Target: RNA polymerase sigma-70 factor, sigma-E family, from Actinomycetes.

Target sequence: MLAIDEASYGEFVGGRQRALLRTAFLLTGDWHLAEDLVQETLAKLYVAWRRVLRCENAEAYARKTLLNAYIDSTRRPWRRERSVDVVPEQAGAGDPADGTDPGARGQLLAALAGLPAGRRAVLVLRFWEDQSVEQVADLLGCSTGNVKSQTSRGLQQLRDVLGPQMLATIEEQR

Starting binder: SYLEKVRNFLEKALNAGPKDAKWYVRFLYYIAKVVLSQPEELTDDEKEIKKEMRKAVKKFEKTGDPDEFLKNMSEVFDNH

Co-folded model of the target and the binder:
């Protein structure tokens, strides 16, 4: 890797590592798994960095790389990852930006971690990463009908756990 | 070129201080995994290097021993 390419990689990562980690935590529900996922994502970006530089949207490339790494991690049945039962080591005591209600954020994260992995990914992509139904379908390799169905089921499951007032407040504040 | 990325990050991992070593070893592991997954035409020497690198990666997945991993990865590149 040329010195200029390495510097541009470092600048890109430095500006985006926190956002990637947040998305990884939303997907995995576990900070250790999220850190591993981000490291894997950054390594993939490092190896492919010249290709990333030629993309019109390097952020989209990075998000797709993160999601693909996540999906692959859930397909390894022999893999010895702890089952995410899903109390992060410090539920509700994480590092939000905060002075707001960290308990509500912790409750949302726990509820998301209780969803099946595919359903959780659909919700995170639709509502926290602002992907369209069509974009999510392309990323996950499924139909737009499947995305819509998983969205509806995921929101119902979240409503059942969090209550409609909490969920509506989160959705309105976005 | 991909093998050069592994070699470059191996040097960072070997030179890391104690507080950083675990992070650099984990990153080296993921770079190696990505390189091993790349389809490419390779010389016979490069095929042997990847074969030995695959052994080091598989052993690290089994034992989790970072010092052993660094030693095995270093040996992959030292004899060439």
């Amino acid at each position: 890797m040329l010195a200029i390419d390495e510097a541009s990689y470092g600048e890109f990562v430095g500006g985006r590592q926190r956002a990637l980690l947040r998305t990884a935590f939303l997907l995995t529900g576990d900070w250790h798994l999220a850190e591993d996922l981000v490291q894997e994502t950054l390594a993939k970006l490092y190896v492919a960095w010249r290709r990333v530089l030629r993309c019109e949207n390097a952020e989209a490339y990075a998000r797709k790389t993160l999601l693909n790494a996540y999906i692959d991690s859930t397909r390894r049945p022999w893999r010895r990852e702890r089952s995410v039962d899903v109390v992060p080591e410090q539920a509700g005591a994480g590092d939000p930006a905060d002075g707001t209600d960290p308990g509500a954020r912790g409750q949302l994260l726990a509820a998301l971690a209780g969803l099946p992995a595919g359903r959780r990914a659909v919700l995170v992509l639709r509502f926290w990463e602002d992907q369209s139904v069509e974009q999510v379908a392309d990323l996950l390799g499924c139909s737009t009908g499947n995305v819509k169905s998983q969205t509806s089921r995921g929101l119902q499951q979240l409503r059942d756990v969090l209550g409609p007032q909490m969920l509506a407040t989160i959705e309105e504040q976005r | 070129s991909y093998l050069e990325k592994v070699r470059n990050f191996l040097e960072k991992a070997l030179n890391a201080g104690p507080k950083d070593a675990k992070w650099y070893v984990r990153f080296l592991y993921y770079i190696a995994k990505v390189v091993l997954s790349q389809p490419e035409e390779l010389t016979d020497d490069e095929k042997e290097i990847k074969k030995e690198m695959r052994k080091a990666v598989k052993k690290f997945e089994k034992t989790g021993d970072p010092d052993e991993f660094l030693k095995n990865m270093s040996e992959v590149f030292d004899n060439h």

All structures and outcomes here are computer predictions, with nothing measured in the lab.

## Variant 1

What does K12G + R26Y + I31F do to the starting binder?

Result: A predicted loss, so the start remains the parent sequence. The binder gives up Arg26's salt bridge to target Asp36, enlarges the side chain facing target Ala43 and Tyr46, and puts a flexible glycine in helix 1. The variant cannot be placed reliably, and no single edit can be blamed.

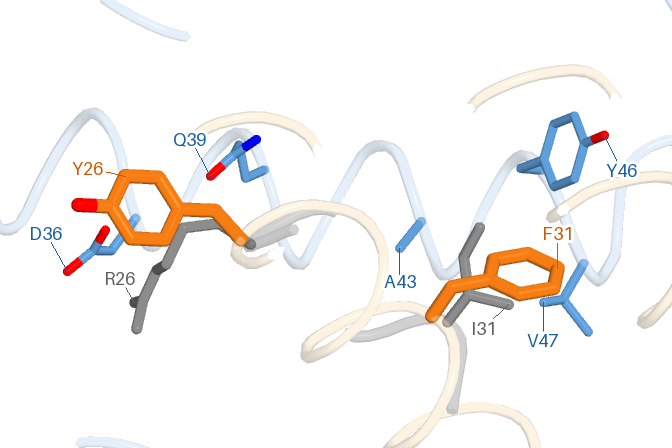
R26Y and I31F are overlaid on the parent's pose near target Asp36, Ala43 and Tyr46, with old side chains gray, new ones orange and target residues blue. In every panel, a dashed line is a polar contact in that particular model; the text goes by what most predictions agree on, which may be fewer bonds.

## Variant 2

How does Y30P + I31F fare?

Result: The pair brings a predicted loss and is dropped. Binder Tyr30 lies against target Gln39 and Glu40 in the parent sequence, whereas the variant's placement is uncertain. Proline may distort helix 2, and Phe31 may crowd target Ala43 and Tyr46.

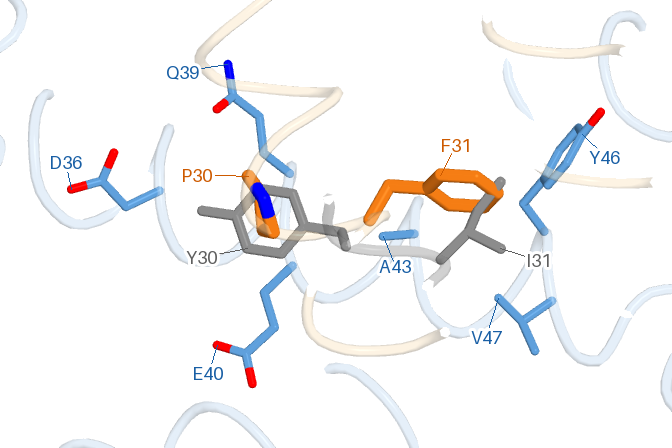
Y30P and I31F appear with target Gln39, Glu40, Ala43 and Tyr46.

## Variant 3

What follows from F9Q, in helix 1?

Result: A large predicted gain makes this the parent sequence. Binder Phe9 has no consistent target contact, but Gln9 rests against target Tyr46 and hydrogen-bonds to it. The amide offers a polar partner that phenylalanine cannot, which may help seat the helix. Binder Lys5 also picks up a hydrogen bond to that tyrosine's backbone, and binder Tyr30 now touches target Asp36.

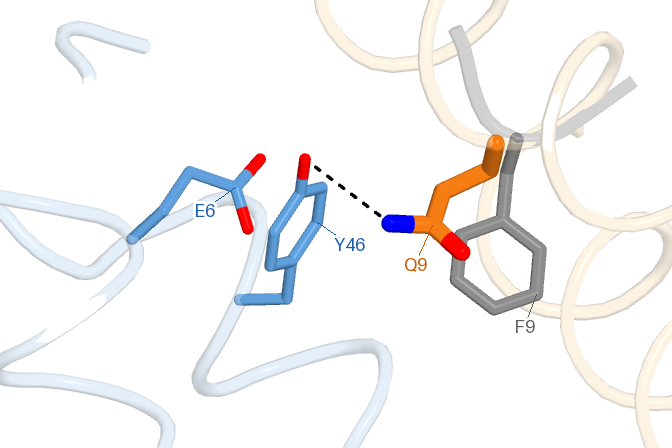
F9Q is shown beside target Glu6 and Tyr46.

## Variant 4

What happens with R26H, in helix 2?

Result: The predicted loss is large, and Arg26 stays. This binder arginine pairs with target Asp36 and touches target Gln39; with histidine, no dependable complex emerges. Shorter and mostly uncharged, histidine probably cannot sustain the salt bridge.

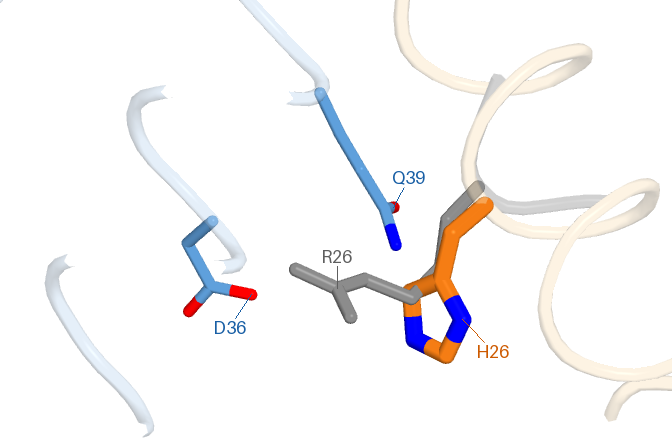
R26H is shown beside target Asp36 and Gln39.

## Variant 5

How does the binder respond to K12Q?

Result: With a large predicted loss, so Lys12 is kept. Binder Lys12 only grazes target Glu6 in the starting design, but forms a salt bridge with it in the current parent sequence. Neutral glutamine leaves the binder's placement unresolved, suggesting that the charge matters.

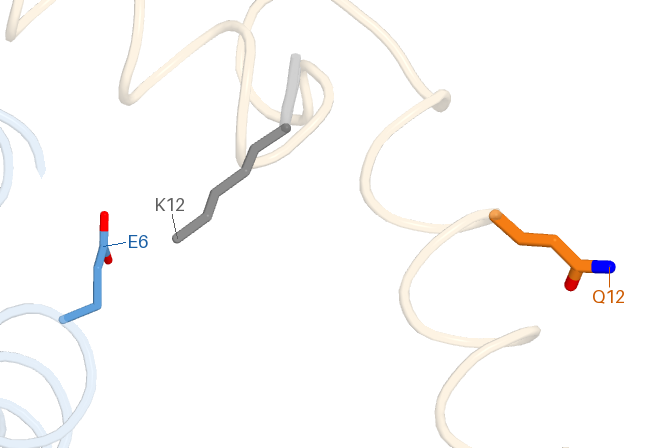
K12Q is overlaid on the parent's pose beside target Glu6.

## Variant 6

What is the effect of W23L?

Result: A large predicted loss leaves the parent sequence unchanged. Binder Trp23 lies against target Gln39 and hydrogen-bonds to it through the backbone. Leucine has the same backbone atoms, yet gives no reliable arrangement, so the broad ring probably supplies important packing.

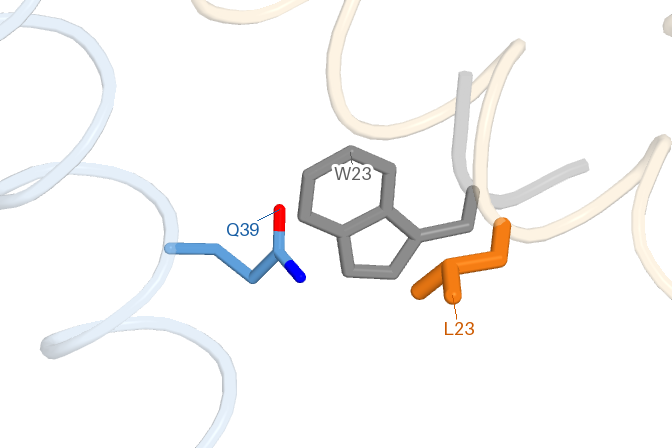
W23L appears next to target Gln39.

## Variant 7

Where does F27N + Y30N lead?

Result: To a large predicted loss, and neither edit is kept. Binder Phe27 covers target Gln39, Leu42 and Ala43, while Asn27 makes no lasting contact. Binder Tyr30 hydrogen-bonds to target Asp36 and rests on Gln39 and Glu40, while Asn30 merely brushes that helix. Small polar side chains seem unable to replace this packing, despite a new contact between binder Gln38 and target Val47.

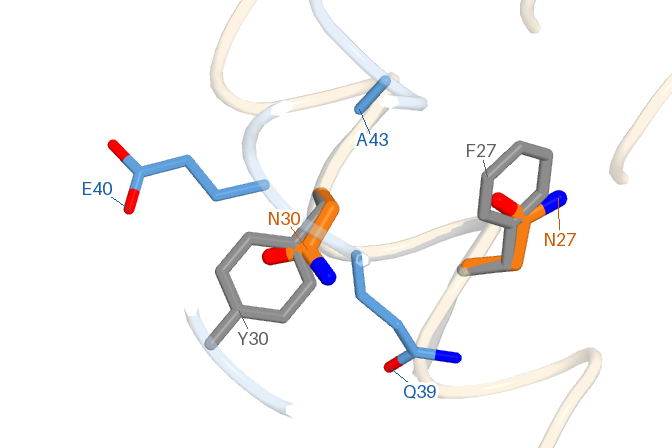
F27N and Y30N appear near target Gln39, Glu40 and Ala43, with the parent overlaid on the new pose.

## Variant 8

What comes of A21K + F27M?

Result: A predicted gain, and both edits join the parent sequence. Binder Met27 keeps the contacts with target Leu42 and Ala43 but leaves Gln39. Binder position 21 has no steady target partner before or after. Flexible methionine may fit the nonpolar patch better, though its effect is not isolated. The contacts do not readily explain the gain: binder Gln9 also loses its hydrogen bond to target Tyr46, and binder Ile31 its contact with target Val47.

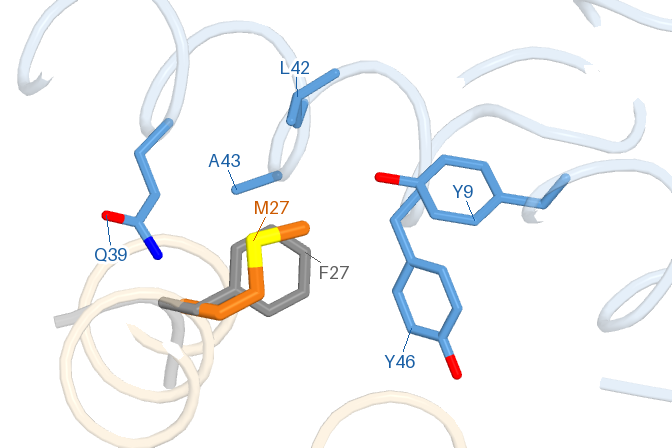
F27M is shown among target Gln39, Leu42, Ala43 and Tyr46.

## Variant 9

How does K5L + R26K + I31V compare with the parent sequence?

Result: Together they give a predicted gain and are carried forward. Binder Leu5 gives up lysine's hydrogen bonds to the target backbone, but still contacts target Tyr46 and Val47 and adds Met1. Binder Lys26 preserves the salt bridge to target Asp36 while losing arginine's contacts with target Gln39.

The smaller binder Val31 still meets target Ala43 and Tyr46, and binder Met27 now reaches that tyrosine too. Snugger nonpolar packing is a plausible cause, but each edit's share is unknown.

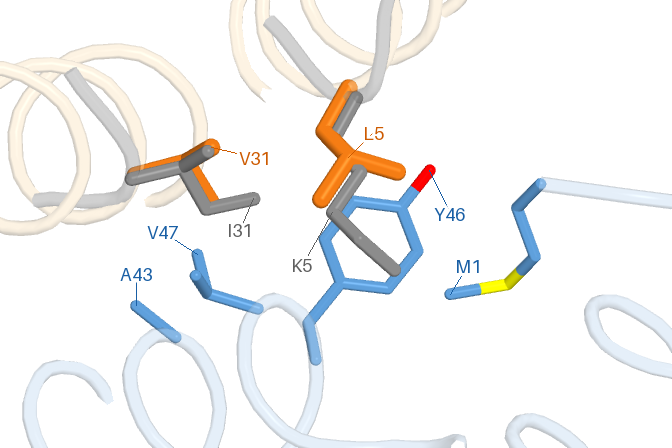
K5L and I31V appear with target Met1, Ala43, Tyr46 and Val47.

## Variant 10

What does Q9F + V31Y do?

Result: It produces a large predicted loss and is discarded. Binder Gln9 again hydrogen-bonds to target Tyr46 in the parent sequence, and phenylalanine cannot. Binder Tyr31 may also be too bulky for valine's place against target Ala43 and Tyr46, although the variant's structure is too uncertain to show this.

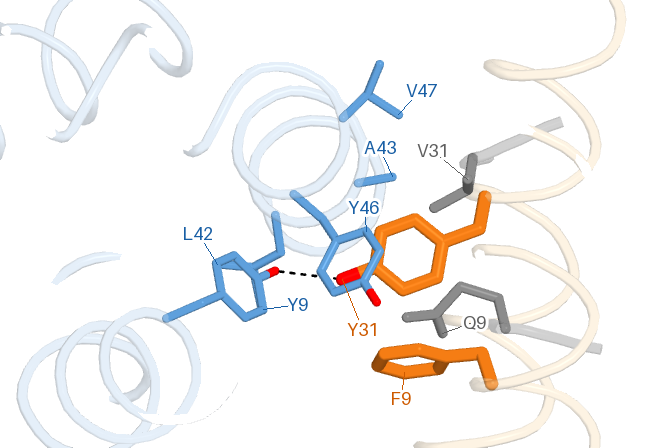
Q9F and V31Y appear near target Leu42, Ala43, Tyr46 and Val47.

## Variant 11

What happens when Y30F removes a hydroxyl group?

Result: A large predicted loss follows, so Tyr30 stays. The binder adopts a different pose, with residue 30 leaving target Gln39 and Glu40 for target Leu108, Leu112, Phe127 and Trp128. The hydroxyl may suit the original polar surroundings, while the bare ring may favor a greasier surface.

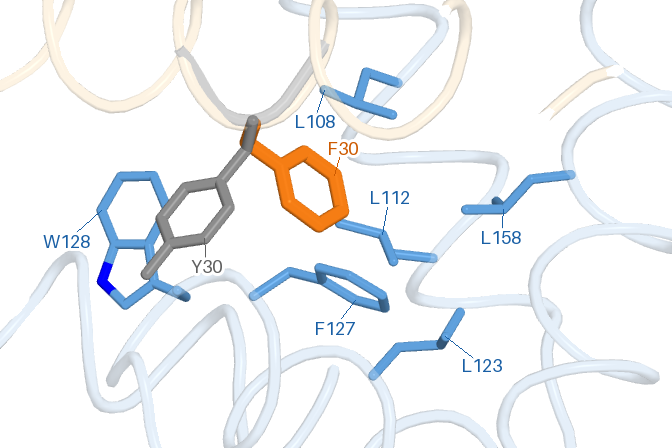
Y30F is shown with target Leu108, Leu112, Phe127 and Trp128, with the parent overlaid on the new pose.

## Variant 12

How does N8M + W23S + M27L turn out?

Result: The set is dropped after a large predicted loss. Binder Met8 settles against target Met1 and Glu6, which Asn8 only skims. However, binder Ser23 hardly reaches target Gln39 and lacks the backbone hydrogen bond, and binder Leu27 holds target Leu42 and Ala43 but misses Tyr46. These helix 2 losses appear to outweigh the added packing.

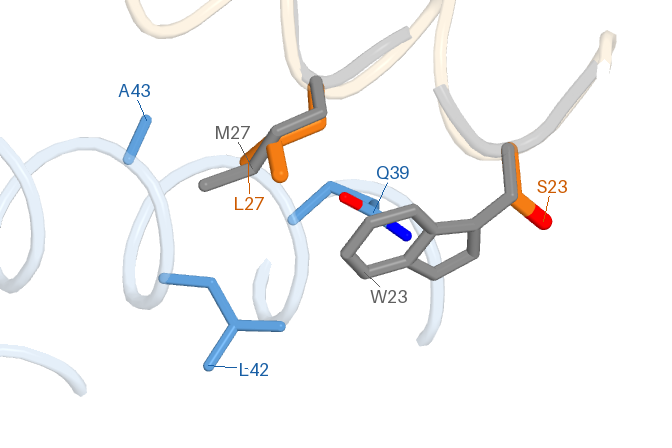
W23S and M27L appear near target Gln39, Leu42 and Ala43, with the parent overlaid on the new pose.

## Variant 13

What is the effect of K19G + D20Q + E41K?

Result: The prediction is essentially unchanged, and the parent sequence stands. None of these binder positions steadily touches the target before or after, which probably explains the tolerance. Binder Met27 loses its contact with target Tyr46 at no evident cost.

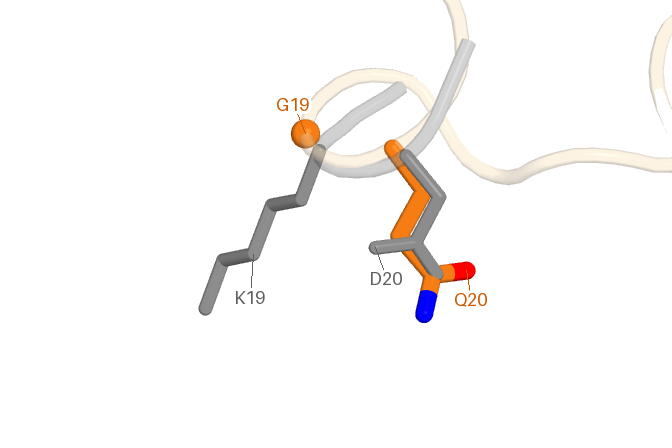
K19G and D20Q are shown with no target residue close enough to draw.

## Variant 14

What follows from Q9T + K26Q + M27L?

Result: A large predicted loss, so none is adopted. Binder Gln26 lacks the charge to pair with target Asp36, Thr9 may be too short to reach target Tyr46, and Leu27 brings a branched side chain to the nonpolar patch. The binder has no trustworthy placement, and these possible causes cannot be separated.

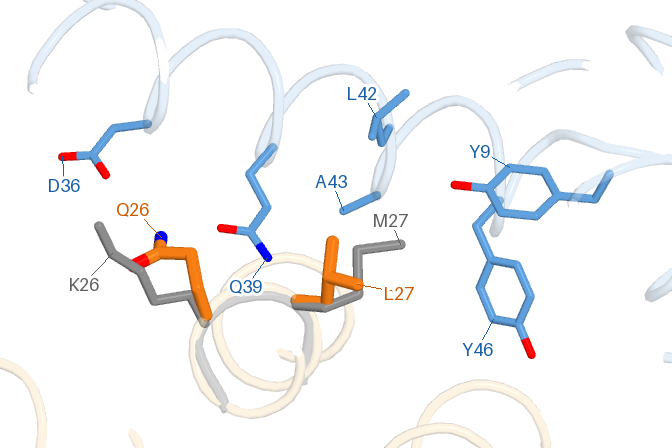
K26Q and M27L are overlaid on the parent's pose near target Asp36, Leu42, Ala43 and Tyr46.

## Variant 15

How does M27I fare?

Result: Isoleucine causes a large predicted loss, and Met27 is retained. The binder shifts, and residue 27 trades target Leu42, Ala43 and Tyr46 for Gln39 alone. Both side chains are nonpolar and similar in size, so isoleucine's branch near the backbone is the likely problem.

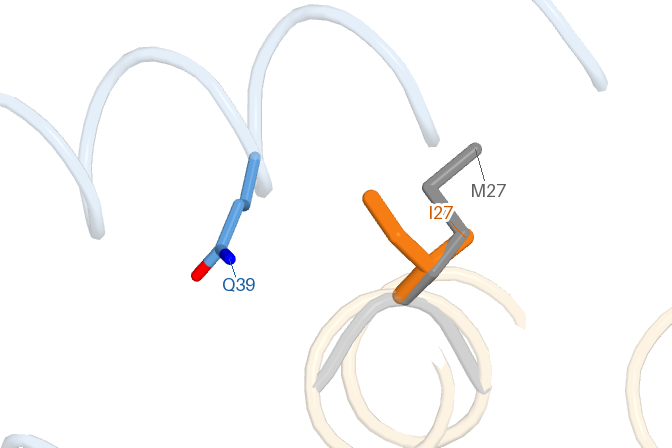
M27I appears beside target Gln39, with the parent overlaid on the new pose.

## What the predictions favor

Variant 9 is the best design overall, a large predicted gain over the start with a confidently modelled interface. It carries K5L + F9Q + A21K + R26K + F27M + I31V.

Final binder: SYLELVRNQLEKALNAGPKDKKWYVKMLYYVAKVVLSQPEELTDDEKEIKKEMRKAVKKFEKTGDPDEFLKNMSEVFDNH

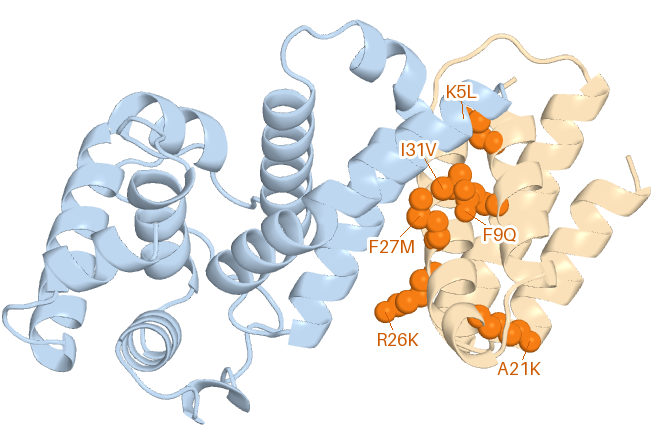
The final complex shows the target in pale blue and the binder in pale orange, with side chains that differ from the start as orange spheres.

The predictions favor close packing over target Leu42, Ala43, Tyr46 and Val47, supplied by binder Tyr2, Leu5, Met27, Val31 and Val34. Position 27 prefers methionine to isoleucine. Position 31 accepts valine or isoleucine; aromatic residues there accompany losses, though always alongside other edits.

Around this core, they favor binder Gln9 as a hydrogen-bond partner for target Tyr46, and long, positive side chains at binder positions 12 and 26 for target Glu6 and Asp36, respectively. Binder Trp23 and Tyr30 provide broad rings against target Gln39, with Tyr30 also covering target Glu40.

For predicted binding, avoid neutralizing either salt bridge, shrinking binder Trp23, removing the hydroxyl of binder Tyr30, or treating nonpolar side chains of similar size as interchangeable.